Nanobody design against a bacterial PIN domain-containing protein

The target is a bacterial PIN domain-containing protein, and the sequence used here may be just one domain of it.

Target sequence: MGKKYLIDSNCIIDFCNGKLPAPARELFFAIEQPVISVITQIEVLGFEIAERKEEKLLNDFISIATILPLNLPVALKTIEIKKRARIKLPDAVIAATALHVNSILLTRNVSDFKHIAGLKLQNPWDL

The site is mostly helical. It includes the hydrophobic target residues F15, F28, F29, L57, F61 and I64, the charged R25, K56 and D60, and a loop running from I31 to P34. The binder is a 113-residue nanobody, numbered sequentially along the chain rather than by an antibody scheme.

Starting design: QVQLQESGGGLVQAGGSLRLSCAASGNTNSFFNMGWYRQAPGKEREFVAAIIRSGFTAYADSVKGRFTISRDNAKNTVYLQMNSLKPEDTAVYYCASGFRRYWGQGTQVTVSS

Co-folded model of the target and the binder:
Amino acid sequence: MGKKYLIDSNCIIDFCNGKLPAPARELFFAIEQPVISVITQIEVLGFEIAERKEEKLLNDFISIATILPLNLPVALKTIEIKKRARIKLPDAVIAATALHVNSILLTRNVSDFKHIAGLKLQNPWDL
Amino acid sequence: QVQLQESGGGLVQAGGSLRLSCAASGNTNSFFNMGWYRQAPGKEREFVAAIIRSGFTAYADSVKGRFTISRDNAKNTVYLQMNSLKPEDTAVYYCASGFRRYWGQGTQVTVSS
């Protein structure tokens, strides 16, 4: 294992719900330690989740992930991103987090992030 | 506290089969995913197969079609059925849960030509 990933909300939900294609599932299981932004924790668990088995799977995943905070270095990078790109604040924090820890952002929504300089992106459906 | 206990390793001739078992006890949140990894001498530990609580699985390319992972949620036990074994499969096989947070002691699998 040599690549580091920051995993976004939709990828987590699709992993837990079994909706990822096989290469993407294999990538998830090959990651030594899942890493997410605190924003991603909020997005995944902040939904009203109708089914208790789905909620338990999502809670279980989040409970074993490394959760990166919105600390001052990430906030400063978020400010720079917001000055240079039209991007929603939660996505800007996620991008800043990935840049701060030099990780590939694993996301299906590559178009939302493609304008951010230096950000490495991977769509798990393109594996 | 999580404890993982592997069993089923041994010596087998190429083309043969073995079934590994891993019984887990302790903190049930970490049993969301359980899996098998292996390490040959002088090499890094590598992913073999994994399964999440709902039953979805993943396999390394090198074992697809030959190995099958399954689990018994009532017993918190994961199994690895290894068929068509090759000398390249020789390694210590480790059970893991919570992705790579908790590990068993490992069980030796040796495949002779």
């Amino acid at each position: 294992m040599g690549k580091k990933y920051l995993i976004d909300s939709n990828c987590i939900i699709d992993f837990c719900n079994g909706k990822l294609p096989a290469p993407a599932r294999e990538l998830f299981f090959a990651i030594e330690q899942p890493v997410i932004s605190v924003i991603t924790q909020i997005e995944v668990l902040g939904f009203e989740i109708a089914e208790r088995k789905e909620e338990k799977l999502l809670n279980d995943f989040i409970s074993i992930a490394t959760i990166l905070p919105l600390n001052l270095p990430v906030a400063l990078k978020t400010i720079e991103i917001k000055k240079r790109a039209r991007i929603k604040l939660p996505d800007a924090v996620i991008a800043a987090t990935a840049l701060h820890v030099n990780s590939i952002l694993l996301t299906r929504n590559v178009s939302d992030f493609k304008h951010i300089a230096g950000l490495k992106l991977q769509n798990p459906w393109d594996l | 506290q999580v404890q993982l206990q592997e069993s089923g390793g041994g010596l087998v001739q190429a083309g043969g089969s073995l079934r590994l078992s891993c019984a887990a006890s302790g903190n049930t949140n970490s049993f969301f995913n359980m899996g098998w990894y292996r390490q040959a001498p002088g090499k890094e530990r590598e992913f073999v197969a994994a399964i999440i609580r709902s039953g979805f699985t993943a396999y390394a390319d090198s074992v697809k079609g030959r190995f099958t992972i399954s689990r018994d949620n009532a017993k918190n036990t994961v199994y690895l059925q290894m068929n068509s074994l090759k000398p390249e499969d020789t390694a210590v096989y480790y059970c893991a849960s919570g992705f790579r947070r908790y590990w068993g002691q490992g069980t030796q699998v040796t495949v002779s030509s």

All structures and binding outcomes described here are computed, and none has been measured. Each step makes substitutions in the current lead, initially the starting design, and is compared with it.

Step 1 is N29F+F99M. Binder N29 in CDR1 only grazes target D60 and S63, while binder F99 in CDR3 sits among target F15, F28, P34, F61 and I64. The variant ranks lower, and the starting design stays. The model cannot place the variant reliably. A flexible methionine may fill that hydrophobic patch less well than a ring, though either substitution could be responsible.

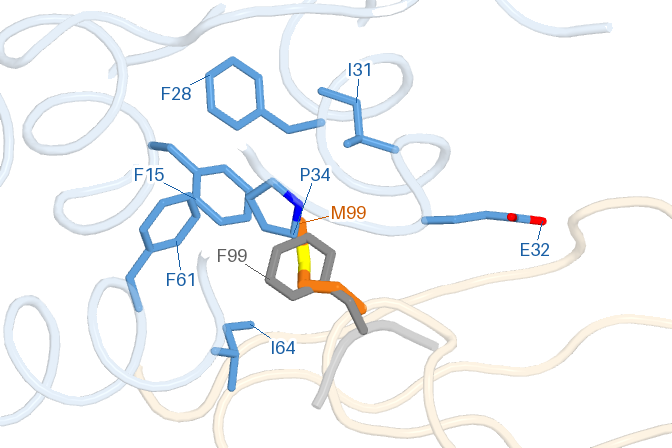
Binder F99M near target F15, F28, P34, F61 and I64, with the old side chain gray, the new one orange and target residues blue. The close-ups each come from a single predicted structure, whose polar contacts are dashed; some don't hold up in repeat predictions, and the text doesn't count them.

Step 2, R53A+F56T, is in CDR2. Binder R53 forms a salt bridge with target D60 but lies close to the like-charged target K56, and binder F56 rests on target N17 and G18. The modelled interaction gets stronger, making this the current lead. A53 just brushes target L57, T56 keeps the G18 contact, and binder N29 gains a hydrogen bond to target D60. Relief of charge repulsion may outweigh the lost salt bridge, but the two substitutions are not tested separately.

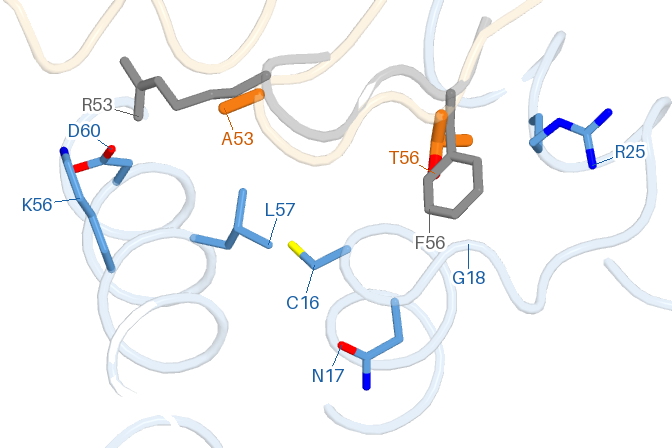
Binder R53A and F56T near target N17, G18, K56, L57 and D60.

Step 3 applies F32N+N33L to CDR1. Binder F32 contacts target F15, C16, L57, D60 and F61, and binder N33 lies against target F29. The result is a large predicted loss, with no dependable binding position, and the pair is dropped. In this arrangement the ring at 32 covers hydrophobic surface that asparagine probably cannot, although leucine at 33 may also be at fault.

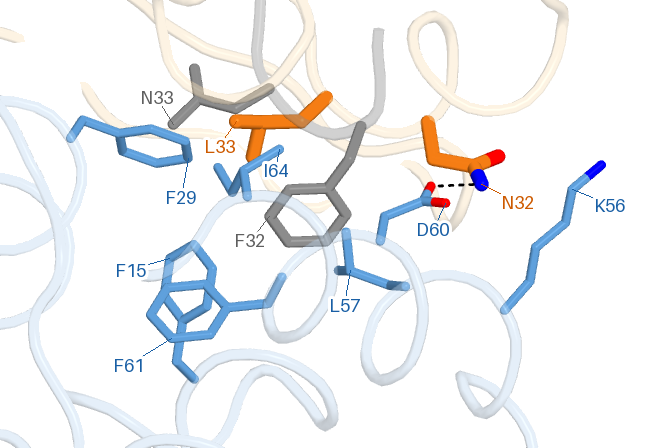
Binder F32N and N33L near target F15, F29, L57, D60 and F61.

Step 4 is A58F, at a CDR2 alanine that touches target F29. By the model, this design is less likely to bind, so the current lead stands. The new ring reaches target F15 as well as F29, but binder I52 loses both of those contacts and binder N29 loses its hydrogen bond to target D60. The ring seems to displace its neighbor instead of adding to the interface.

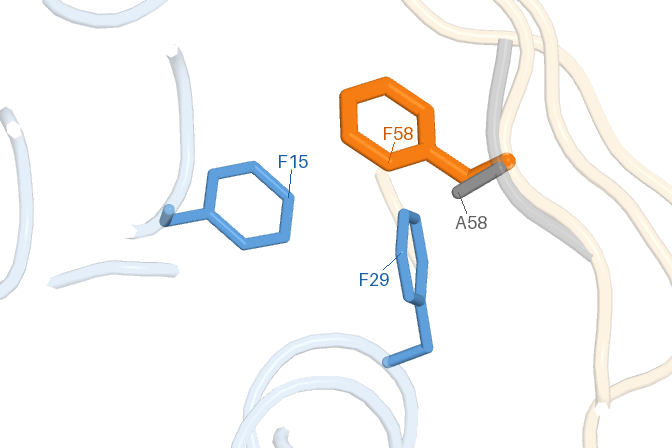
Binder A58F beside target F15 and F29, with the old binder laid onto the new pose.

Step 5 combines A50V+A53D in CDR2. Binder A50 lies against target F29, and A53 has a glancing contact with target L57. The variant ranks far lower and is set aside. With no trustworthy model of the complex, two explanations remain open: valine may crowd target F29, or aspartate may be repelled by target D60.

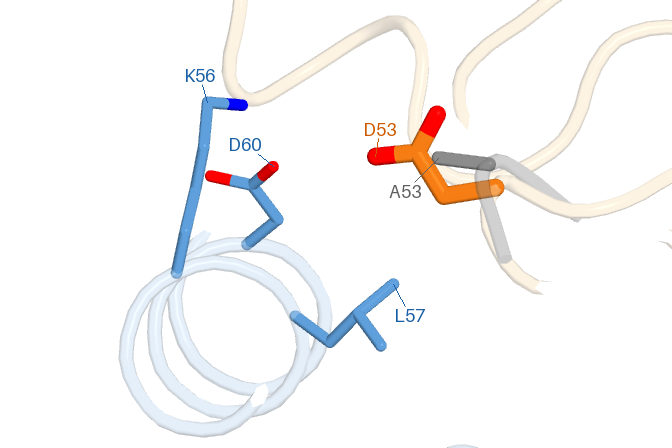
Binder A53D near target K56, L57 and D60.

Step 6 is I52F+A58F. Binder I52 in CDR2 touches target F15, C16 and F29, and A58 touches target F29. This brings a large predicted gain and becomes the current lead. The nanobody shifts on the target, with F52 against target F15 and L57, and F58 against target F15, R25 and F29. Binder F32 leaves target F15 and C16 for S63 and I64, binder N33 also reaches target I64, and the hydrogen bond from binder N29 disappears.

Since A58F alone ranks lower, its value appears to depend on the residue at 52. The two rings plausibly cover the hydrophobic surface around target F15 together, though I52F is never tested alone.

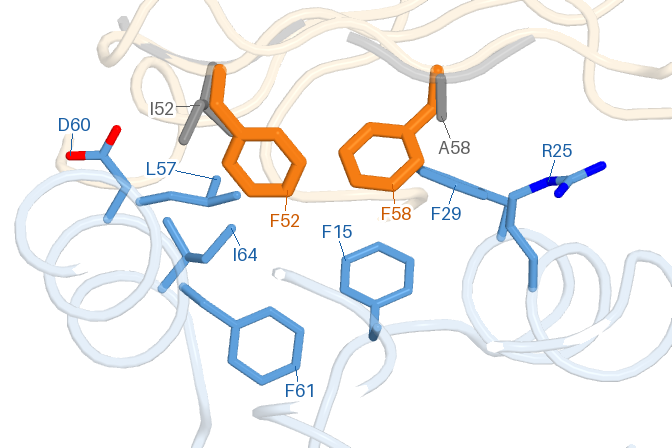
Binder I52F and A58F near target F15, R25, F29 and L57, with the old binder laid onto the new pose.

Step 7, F52Y+F58Y, adds a hydroxyl to each of those rings, the first touching target F15 and L57 and the second target F15, R25 and F29. The modelled interaction gets much weaker, and both phenylalanines stay. No reliable pose emerges. Burying a hydroxyl without a hydrogen-bond partner is costly, which could apply at either position.

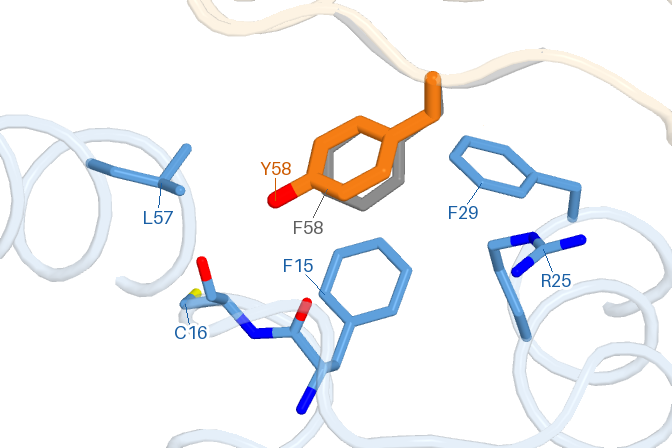
Binder F58Y near target F15, R25 and F29, with the variant laid onto the earlier design's pose.

Step 8 makes F58M, replacing the ring that meets target F15, R25 and F29. The predicted loss is large, and the substitution is not kept. Methionine still reaches target F15 and F29 but not R25, which instead takes a backbone hydrogen bond from binder Y59. CDR3 also suffers: binder F99 loses target F28, and binder R100 loses its hydrogen bond to the target F29 backbone. A flat, rigid ring may hold the nanobody in place better than a flexible chain.

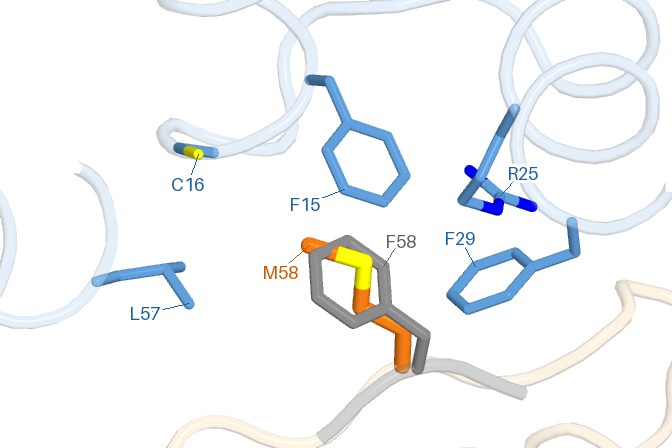
Binder F58M near target F15, R25 and F29.

Step 9 changes CDR3 with R100N+R101G. Binder R100 hydrogen-bonds to the backbone of target F29 and A30, lies along target A30 and E32, and shares a backbone-to-backbone bond with E32. Binder R101 only skims target E32 and Q33. The design is far less likely to bind, by the model, and is discarded. Its position on the target is uncertain. Asparagine is probably too short to replace the arginine's bonds, and glycine may also loosen the loop.

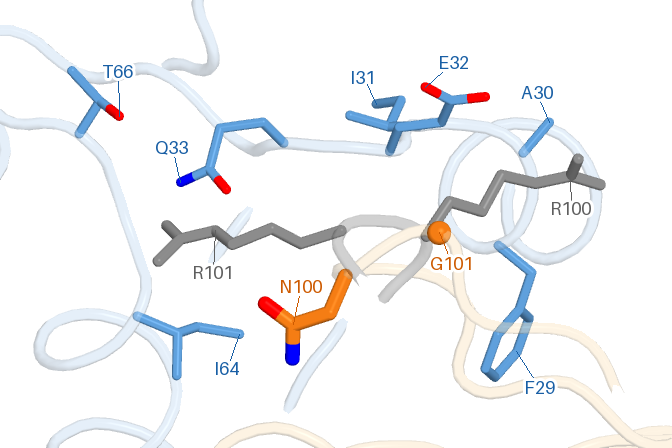
Binder R100N and R101G near target F29, A30, E32 and Q33.

Step 10 is F99Y, at the CDR3 ring surrounded by target F15, F28, F29, P34, F61 and I64. It ranks far lower, leaving the current lead unchanged. The model finds no convincing placement. Because only a hydroxyl is added, the likely cause is a pocket too tight or too nonpolar to accept it.

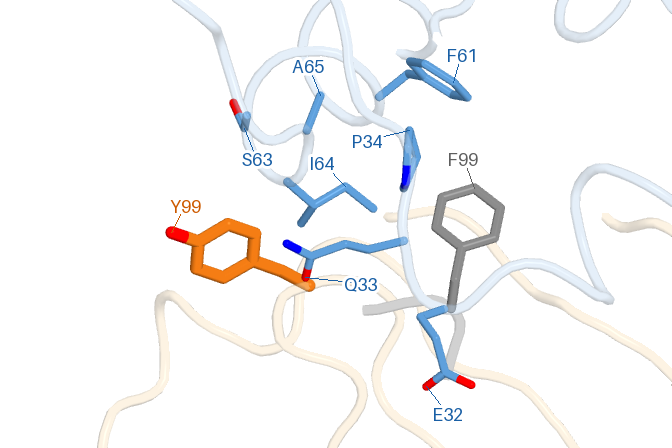
Binder F99Y near target P34, F61 and I64, with the variant laid onto the earlier design's pose.

Step 11 takes F52Y alone, where the binder ring contacts target F15 and L57. The outcome is a large predicted loss without a settled pose, so F52 remains. This hydroxyl, presumably ill suited to its hydrophobic neighbors, is enough to account for step 7, which leaves the effect of F58Y unknown.

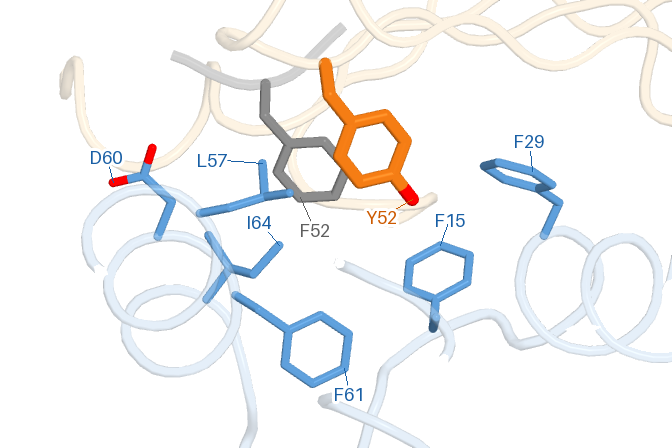
Binder F52Y near target F15, L57 and F61.

Step 12, F58L, puts a branched aliphatic side chain in place of the ring against target F15, R25 and F29. The modelled interaction becomes much weaker, and leucine is rejected. The complex cannot be modelled with confidence. Together with step 8, this suggests that hydrophobicity is not enough at 58, and that the ring's size and flat face matter.

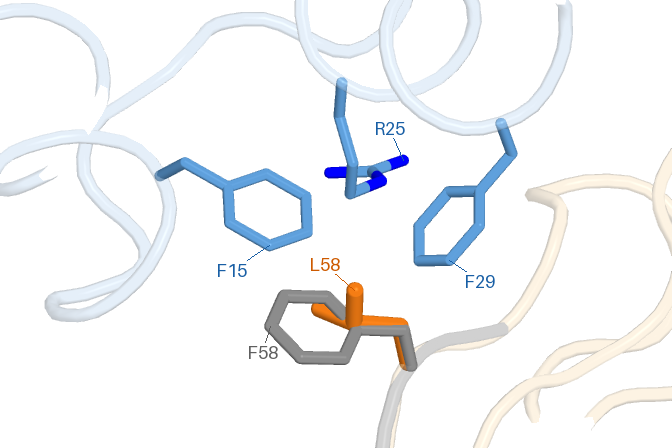
Binder F58L near target F15, R25 and F29, with the variant laid onto the earlier design's pose.

Step 13 is Y59T, at a CDR2 tyrosine that makes only marginal contact with target R25. It ranks about the same, and the current lead is retained. Threonine has no consistent contact with the target, so this side chain probably contributes little to the interface.

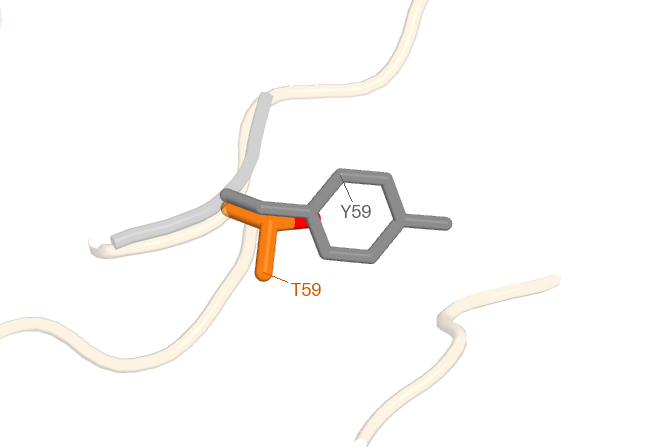
Binder Y59T, with no target residue close enough to be drawn.

Step 14 pairs N33D+R100V. Binder N33 rests against target I64, and binder R100 hydrogen-bonds to the backbone of target F29, A30 and E32. By the model, the variant is much less likely to bind, and it goes no further. D33 still touches target I64 and V100 still touches target A30 and E32, but the hydrogen bonds at 100 are gone. Their loss is a plausible cause, as is a new charge beside hydrophobic target I64.

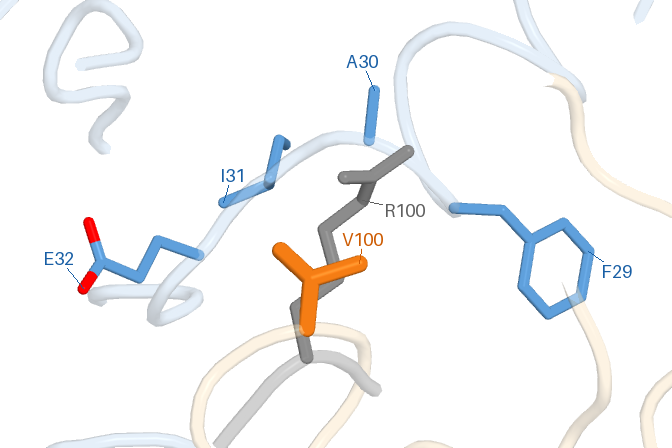
Binder R100V near target F29, A30 and E32.

Step 15 is F32Y+S54D. Binder F32 lies against target D60, S63 and I64, while binder S54 in CDR2 touches target K56 and L57 and makes a backbone hydrogen bond with target D60. The pair ranks far lower and is not carried forward. No dependable structure results. Aspartate so near target D60 may be repelled, but the larger ring at 32 cannot be excluded.

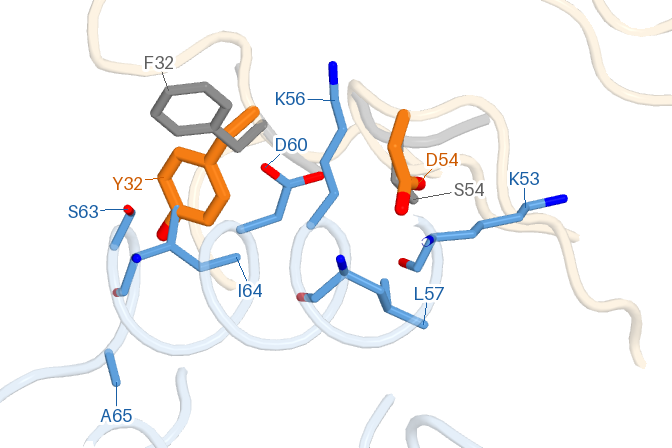
Binder F32Y and S54D near target K56, L57, D60, S63 and I64, with the variant laid onto the earlier design's pose.

Step 16 makes F32N alone, at the same ring beside target D60, S63 and I64. It gives a predicted gain and becomes the current lead. Asparagine keeps the contacts with target D60 and I64 and adds a hydrogen bond to target S63. The shift in step 6 moved this position away from target F15 to a more polar edge, where a small amide likely fits better. That may explain the contrast with step 3, although N33L is also present there.

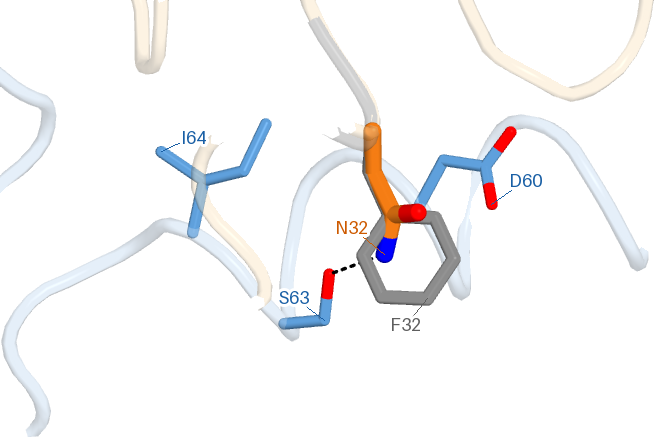
Binder F32N near target D60, S63 and I64.

Step 17 is Y59M+F99Y. Binder Y59 grazes target R25, and binder F99 occupies the pocket of target F15, F28, F29, P34, F61 and I64. The predicted loss is large, and the current lead holds. The model cannot settle on a pose. F99Y is the likelier cause, since it has the same effect alone in step 10 and position 59 tolerates threonine.

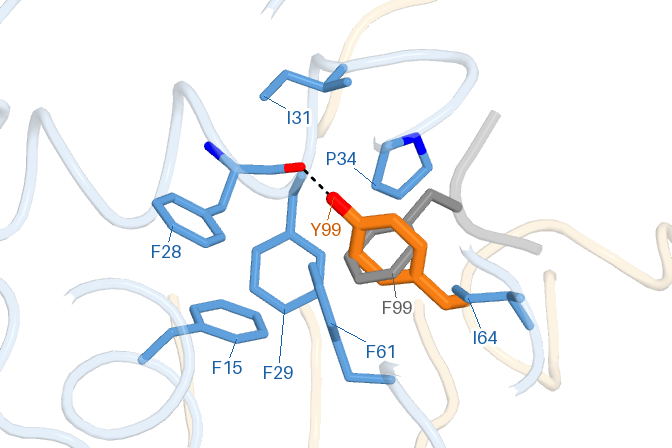
Binder F99Y near target F15, F28, F29, P34, F61 and I64.

The best design overall comes from step 16 and carries F32N+I52F+R53A+F56T+A58F. It ranks far higher than the starting design, and its interface is predicted with confidence.

Final design: QVQLQESGGGLVQAGGSLRLSCAASGNTNSFNNMGWYRQAPGKEREFVAAIFASGTTFYADSVKGRFTISRDNAKNTVYLQMNSLKPEDTAVYYCASGFRRYWGQGTQVTVSS

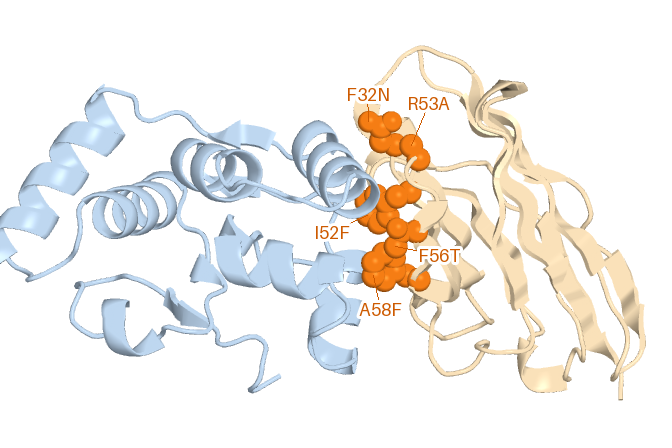
The whole final complex, with the target pale blue, the binder pale orange and side chains that differ from the start as orange spheres.

For this target, the predictions favor phenylalanine at binder positions 52, 58 and 99, all converging on target F15. Binder F52 also covers target L57 and F61, F58 meets target R25 and F29, and F99 fills the pocket bounded by target F28, P34, F61 and I64. Positions 52 and 58 are best considered together. Binder Y37, F47 and A50 further surround target F29, though none is varied alone.

Around that core, the predictions favor polar or small residues: asparagine at binder 32 to bond with target S63, arginine at 100 to reach the backbone of target F29 and A30, and alanine at 53 with threonine at 56. Position 59 appears to have some freedom. They argue against tyrosine at 52 or 99 and against methionine or leucine at 58. Aspartate at 33, 53 or 54 and shorter side chains at 100 also look unfavorable, although that evidence comes only from paired substitutions.